# Side-chain swaps in a minibinder against a cytochrome c domain

The target was a cytochrome c domain-containing protein from an Acidobacteriota bacterium. Its site consisted mostly of loops, mixing basic side chains, glycines and a few hydrophobic residues.

Target sequence: MASFGCDEKLSSVAGPTPTLEPTFASIQTDIFQTTDSSGRTPCTQCHTSTGRNPSGGMDLNPNVAFDQLVNAAVRGKPGAIRVIPGDPDHSYLVQKLEGDASIVGRRMPINGPPYLTDGQIKIIRRWIAIGAPR

Starting minibinder, 86 residues: QPIRLSNEESERYIDELRREYADQRELIDQFDDDDLTFFLNEMLDYYNLERAGRAGEFRLPPGFEPQEAELRVMRLMLPLIRRVLR

The predicted pose of the binder on its target:
């Protein structure tokens, strides 16, 4: 059961999908645009130009998300880069998802918990580590 | 018609917010533009409801429980919204 009425507060039951791959296409489909059994807010609920200003000026919808991320400057944190190919530790995307001590403001999603699972973050880290290929 | 901002107008608004309240840099610099854009979208929603006489219907998104600094920034945004978005 993907949704539990009053049980949505209990949606932290772990279980990454076994189909998640360290490719940008999989990250786009399985992380940015969708959620999991935790009930976390999908990234494109706030990071979208559809019906709102994309948070941070970062639109994570299909066909734009890659260029919004790779080698892209972070608005509001001078010197930070959203995704640095080969360097997940200094990619601000990863830092915001993990709640790293160096971030400014909130861990993402801004209305978490729930947050991404360690496995989902590891897939993103691996995609970046292999050079963030399109 | 609800007032909306383009992404460029949103970026300019955030730049203006920083200039208008430069004496409160210690507060505003606690937030990057992910946070500030989120707050701006919420305050635009509030402003549009207020214009329609429906301010009492405004609710922050489920799961977002603002801290004091966040509330202070959102309060600073509203007068500036009213001034620049007539």
């Amino acid at each position: 059961m993907a949704s539990f009425g009053c049980d949505e507060k209990l949606s932290s039951v772990a279980g990454p999908t076994p189909t998640l791959e360290p490719t940008f296409a999989s990250i786009q489909t399985d992380i940015f645009q969708t959620t999991d059994s935790s009930g976390r807010t999908p990234c494109t609920q706030c990071h979208t130009s559809t019906g709102r200003n994309p948070s941070g000026g970062m639109d994570l919808n299909p066909n734009v998300a890659f260029d919004q991320l790779v080698n892209a400057a972070v608005r509001g944190k001078p010197g930070a880069i959203r995704v640095i190919p080969g360097d997940p530790d200094h990619s601000y995307l990863v830092q915001k998802l993990e709640g790293d001590a160096s971030i400014v403001g909130r861990r993402m999603p801004i209305n978490g918990p729930p947050y991404l699972t360690d496995g989902q973050i590891k897939i993103i880290r691996r995609w970046i580590a292999i050079g963030a290929p399109r | 018609q609800p007032i909306r901002l383009s992404n460029e107008e949103s970026e300019r608004y955030i730049d203006e917010l920083r200039r208008e309240y430069a004496d409160q840099r210690e507060l505003i610099d606690q937030f990057d533009d992910d946070d500030l854009t989120f707050f701006l979208n919420e305050m635009l929603d509030y402003y549009n409801l207020e214009r329609a006489g429906r301010a009492g219907e405004f609710r922050l998104p489920p799961g977002f429980e603002p801290q004091e600094a966040e509330l202070r920034v959102m309060r600073l945004m509203l007068p500036l919204i009213r001034r620049v978005l007539r």

Each candidate carried one or two swaps in the incumbent, the best binder up to that point, and was compared with it. All structures, and every gain, loss or tie described here, were computed rather than measured.

(1) The Glu11→Lys variant of the binder lost predicted affinity. In helix 1, both the old and new side chains rested against the target's Arg75. The contact survived, but it now brought two positive charges together, which probably explained the loss.

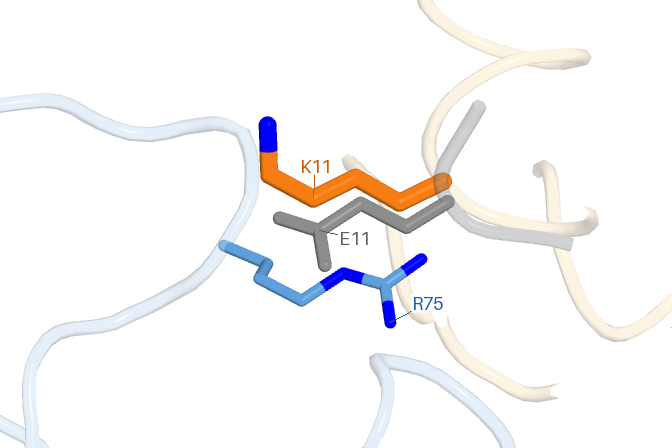
Glu11→Lys beside target Arg75, with the old side chain in gray, the new one in orange and the target residue in blue. Dashes in these pictures mark polar contacts in a single prediction; the description keeps to bonds found in a majority of the models.

(2) Incorporating Phe31→Asp + Phe38→Asn was predicted to reduce affinity sharply, and the binder could not be placed reliably. Its Phe31 had only grazed the target, while Phe38 in helix 3 had lain against target Cys46 and Ile110. Polar replacements may have cost that hydrophobic contact or destabilized the binder's fold.

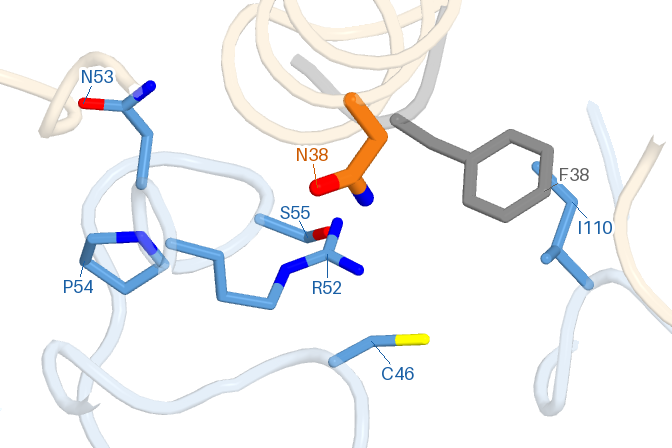
Phe38→Asn laid onto the earlier design's pose, near target Cys46, Ser55 and Ile110.

(3) Modelling suggested that Ser10→His + Thr37→Leu greatly hindered recognition of the target, leaving the binding mode uncertain. Both original residues had touched target Asn53, and Thr37 had also met Ser55 and hydrogen-bonded to the Gly56 backbone in that loop. Both replacements were larger and lacked a hydroxyl, so either could have spoiled a close polar fit.

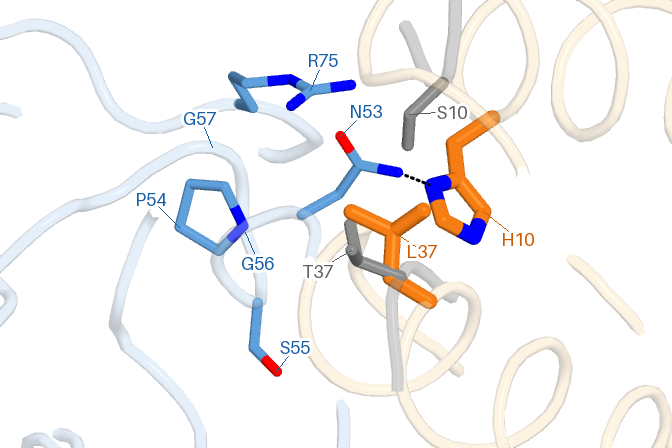
Ser10→His + Thr37→Leu beside the target loop from Asn53 to Gly57 and target Arg75.

(4) Introduced into the incumbent, Glu11→Arg + Gly63→Ala produced a large loss in predicted binding, with no dependable structure of the complex. Arginine, like lysine before it, may have been repelled by target Arg75. However, binder Gly63, which had brushed target Asn111, might also have supplied a loop conformation less accessible to alanine.

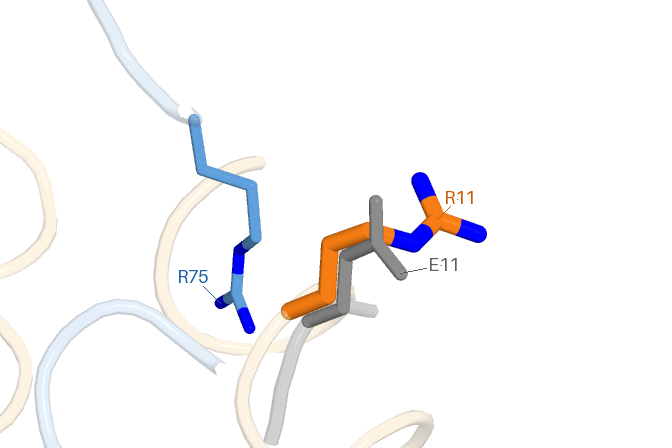
Glu11→Arg beside target Arg75.

(5) The Arg4→Glu + Thr37→Trp variant lost much of its computed affinity and had no convincing placement. Binder Arg4 and Thr37 had hydrogen-bonded to the target backbone at Gly51 and Gly56, respectively. Glutamate could not replace arginine as a donor, and tryptophan was plausibly too bulky, although the two effects were not separated.

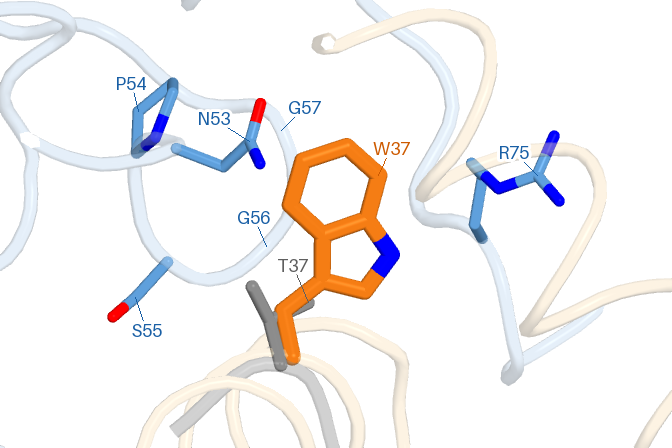
Thr37→Trp near target Asn53, Ser55, Gly56 and Arg75.

(6) Incorporating Leu5→Ser left predicted affinity about the same, and the swap was not kept. In this binder loop, leucine had scarcely reached target Asn53, whereas serine hydrogen-bonded to it. Binder Asn7 and Ser10 gained contacts, but Asp33 lost some with target Arg75 and Gly76, so the changes may have cancelled.

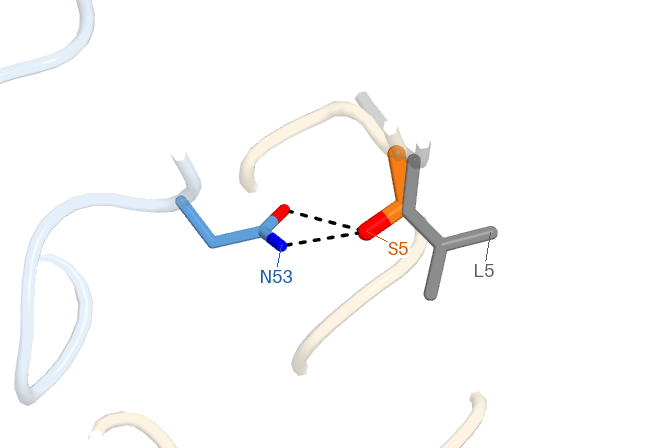
Leu5→Ser beside target Asn53.

(7) Our model suggested that Pro66→Tyr enhanced recognition of the target, and this candidate became the incumbent. Both loop residues merely skimmed target Arg106, so direct contact did not explain the gain. Elsewhere, binder Glu42 gained a salt bridge to target Arg52, while binder Asp32 and Pro61 settled against target Gly76 and Asn111, respectively. Replacing a rigid proline perhaps let the binder seat better.

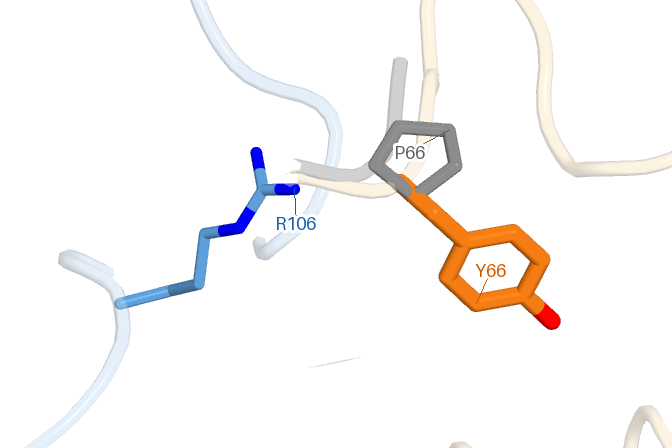
Pro66→Tyr beside target Arg106.

(8) In the new incumbent, Asp32→Leu produced a steep loss in computed binding, and no trustworthy pose emerged. This loop aspartate had touched the target's Gly76 and Val104, hydrogen-bonded to its Tyr92 and formed a salt bridge with its Lys96. Leucine had a similar branched shape but could make neither polar interaction, the likely cause of the loss.

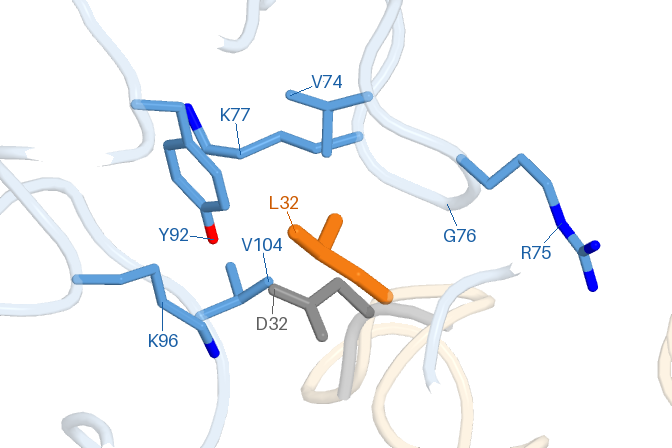
Asp32→Leu laid onto the earlier design's pose, among target Gly76, Tyr92, Lys96 and Val104.

(9) The Asp33→Thr variant lost a great deal of predicted affinity, and its position on the target was unresolved. At the start of helix 3, Asp33 had made backbone-to-backbone hydrogen bonds with target Gly56 and Arg75, plus a salt bridge to that arginine. Threonine removed the charge, and its branching close to the main chain may have disturbed the backbone pairing.

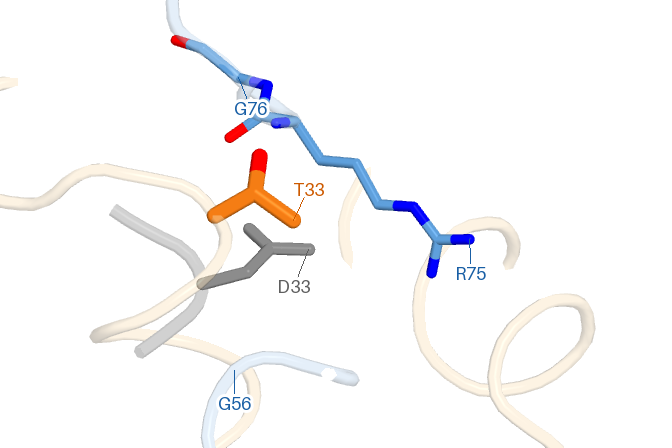
Asp33→Thr beside target Gly56, Arg75 and Gly76.

(10) Incorporating Asp34→Thr + Asp35→Glu was predicted to boost affinity, and both helix 3 swaps were carried forward. Thr34 still touched target Met108 but no longer Lys96. Glu35 retained contact with target Gly105 and the hydrogen bond to the Arg106 backbone. It also formed a salt bridge to target Lys96, which Asp35 had made in the starting design but not in the incumbent. Longer reach at 35, a neutral residue beside methionine at 34, or both could have helped.

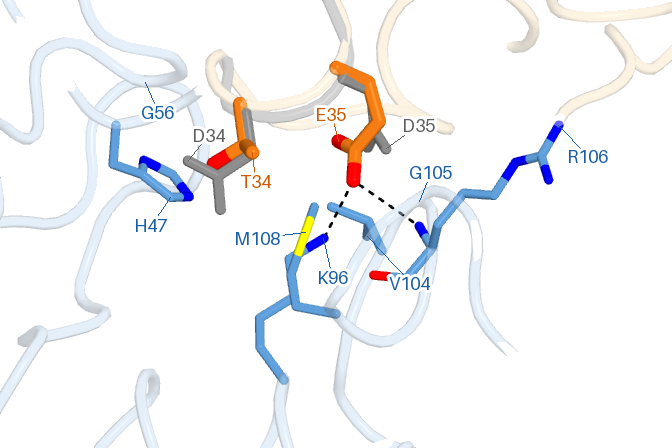
Asp34→Thr + Asp35→Glu near target Lys96, Gly105, Arg106 and Met108.

(11) The model suggested that Gln67→Asn had little effect on recognition, so the incumbent stayed. Glutamine in this binder loop had leaned on target Arg106, which the shorter asparagine hardly reached. That contact apparently contributed little.

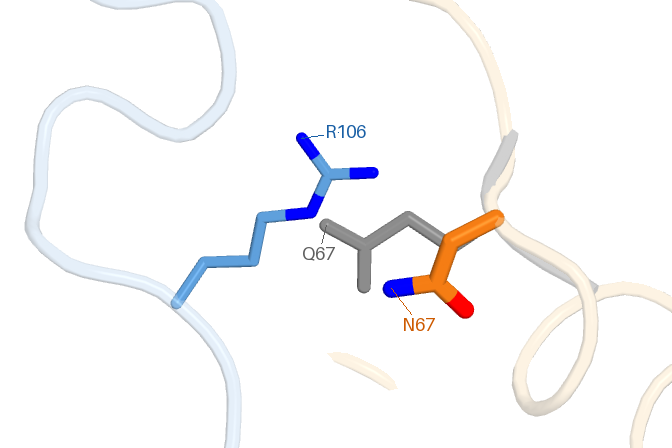
Gln67→Asn beside target Arg106.

(12) Added to the incumbent, Pro61→Val + Glu70→Pro produced a large loss in modelled binding, without a reliable bound arrangement. Binder Pro61 had rested on target Asn111, and Glu70 had formed a salt bridge with target Arg106. The new proline removed that charge and may have distorted helix 4, while valine may have loosened the preceding loop.

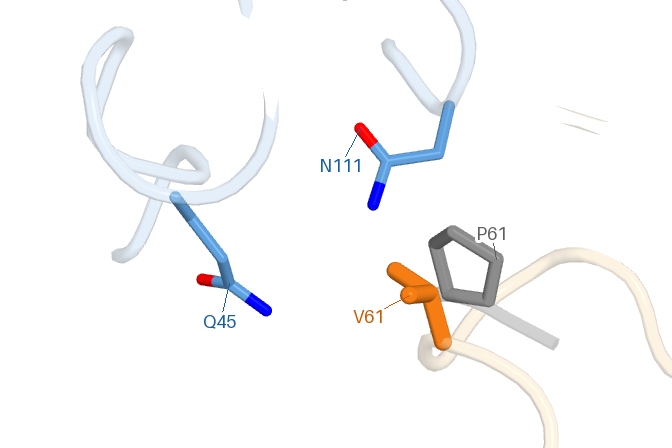
Pro61→Val near target Gln45 and Asn111.

(13) The Asp33→Tyr variant lost predicted affinity heavily. Tyrosine lay against target Gly56 and Arg75, but the salt bridge and both backbone hydrogen bonds were gone. Together with the threonine result, this suggested that a neutral side chain could not stand in for the small acid, even when it still touched the target.

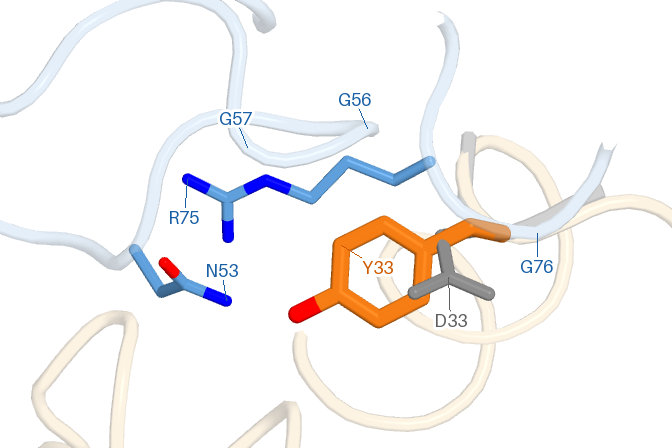
Asp33→Tyr near target Gly56, Arg75 and Gly76.

(14) Incorporating Glu8→Asp + Glu35→Asp reduced computed affinity. Binder position 8 had no persistent target contact in either form. Asp35 kept its contacts with target Gly105 and Arg106 but lost the salt bridge to Lys96. That supported the value of glutamate's reach, although helix 1 contacts also shifted and the swap at 8 could have contributed.

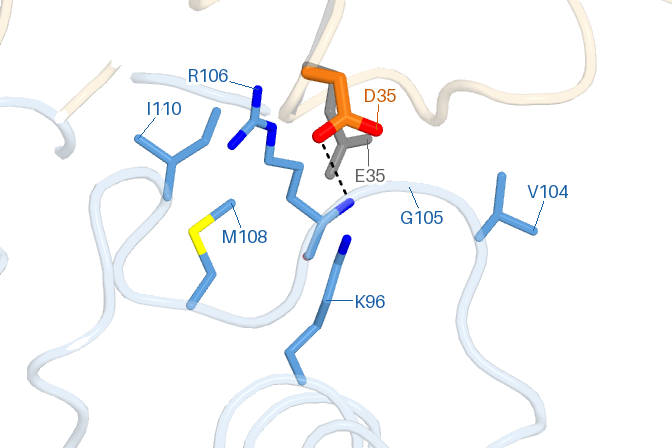
Glu35→Asp near target Lys96, Gly105 and Arg106.

(15) Our model suggested that Asp32→Ile severely hindered recognition of the target. Isoleucine made no lasting contact, giving up the bonds to target Tyr92 and Lys96, and neighboring binder Asp33 lost its backbone pairing with target Gly56. As with leucine, a hydrocarbon seemed unable to replace the carboxylate.

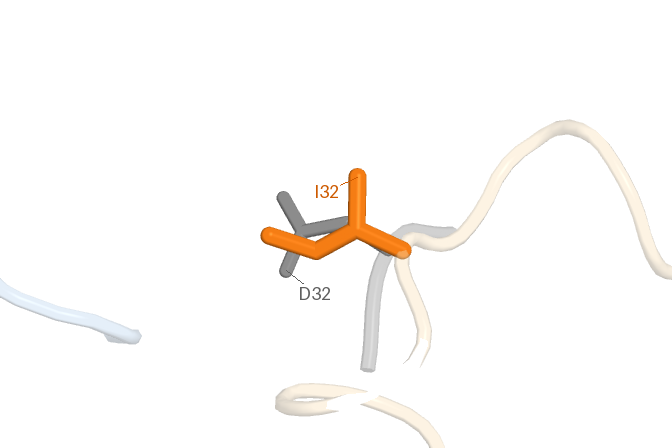
Asp32→Ile with the old binder laid onto the new pose and no target residue close enough to be drawn.

(16) Introduced into the incumbent, Thr34→Asp + Ala69→Ser produced a large drop in predicted binding and left the pose in doubt. Thr34 had contacted target Met108, whereas Ala69 in helix 4 had no regular target partner. Aspartate at 34 had been tolerated beside binder Asp35, so it may have suited Glu35 less well, or serine may have weakened helix 4.

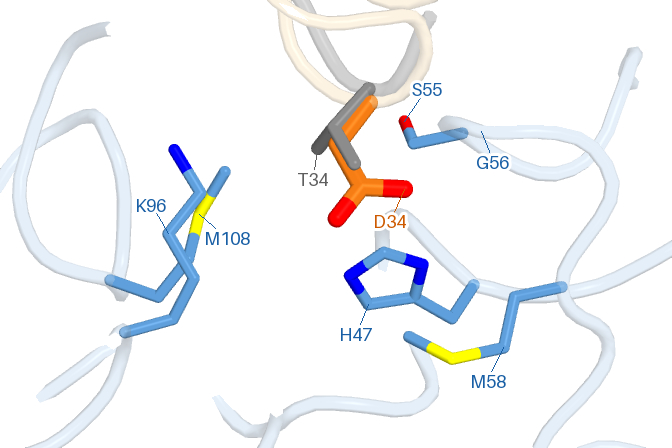
Thr34→Asp near target His47, Met58, Lys96 and Met108.

(17) The Arg18→Leu + Phe38→Ile variant showed a large loss of predicted affinity. Binder position 18 gave up only a faint contact with target Gly76. Ile38 still met target Ile110 and added Ser55, but binder Asp33 lost its backbone bond to target Gly56. The local contacts did not readily explain so large a loss, though altered packing may have shifted helix 3.

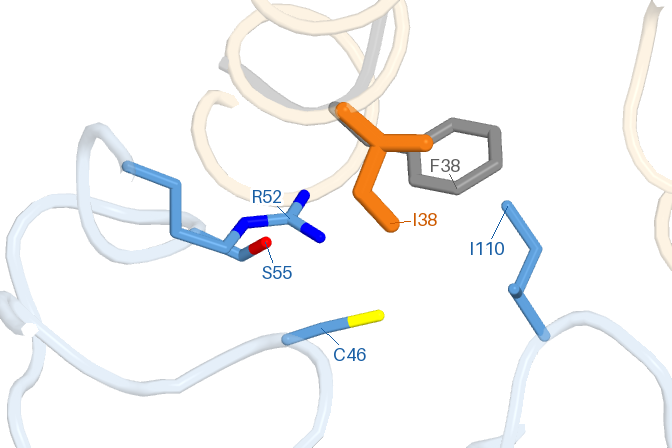
Phe38→Ile among target Cys46, Arg52, Ser55 and Ile110.

(18) Incorporating Ser10→Leu + Thr34→Asp cut computed affinity sharply, and no credible complex emerged. Ser10 had touched target Asn53, and Thr34 target Met108. Both a larger residue at 10 and a return to aspartate at 34 had appeared in earlier losing pairs, so crowding and misplaced charge each remained plausible.

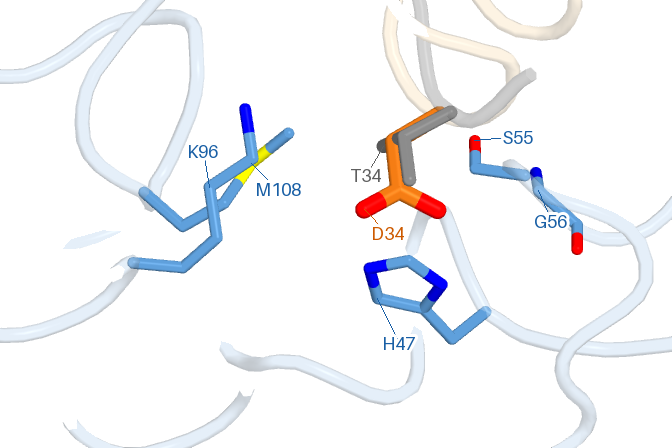
Thr34→Asp near target His47, Ser55, Lys96 and Met108.

(19) Modelling suggested that Glu11→Val left recognition essentially unchanged, and it was not adopted. Valine still touched target Arg75 but lacked the salt bridge that Glu11 made in this incumbent. Binder Asp15, one helical turn away, formed a bridge to that arginine instead, possibly compensating.

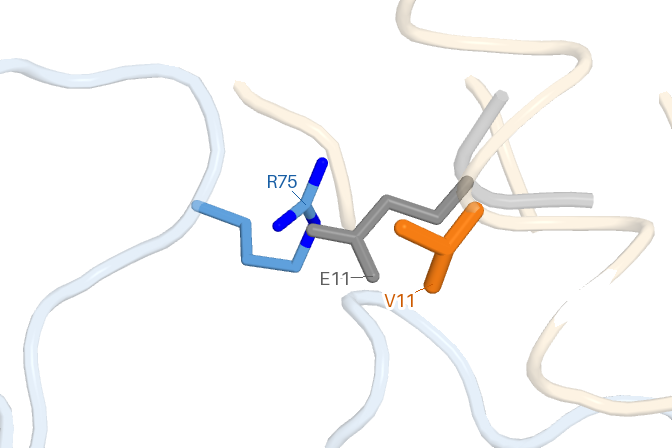
Glu11→Val beside target Arg75.

The best design overall was candidate 10, carrying Pro66→Tyr + Asp34→Thr + Asp35→Glu. Its predicted binding was far better than that of the starting design, and its interface was modelled with confidence.

Final sequence: QPIRLSNEESERYIDELRREYADQRELIDQFDDTELTFFLNEMLDYYNLERAGRAGEFRLPPGFEYQEAELRVMRLMLPLIRRVLR

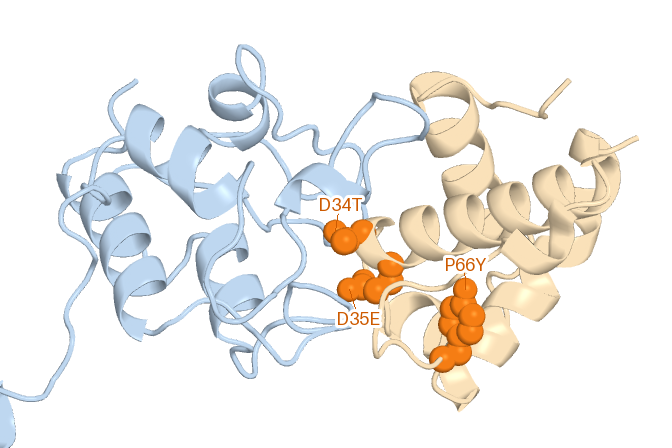
The whole final complex, with the target in pale blue, the binder in pale orange and the side chains that differ from the start as orange spheres.

Against this target, the predictions favored acidic binder residues placed precisely around the start of helix 3. Asp32 engaged target Tyr92 and Lys96, and Asp33 engaged target Arg75 and the Gly56 backbone. These had the firmest support, since every single swap at either position was very costly. Glu35, reaching target Lys96, and Thr34, against target Met108, were favored as a pair. Tyrosine was preferred to proline at binder position 66, apparently through an indirect effect.

With less certainty, because the evidence came from paired swaps, the predictions favored small hydroxyl-bearing residues at binder positions 10 and 37 beside the target's Asn53 loop, phenylalanine at 38 against target Ile110, and retention of Pro61 and Glu70 opposite target Asn111 and Arg106. Binder positions 5, 11 and 67 each tolerated an uncharged replacement. The changes to avoid, as modelled, were positive charge facing target Arg75, loss of either aspartate at 32 or 33, and probably added bulk against the Asn53 loop.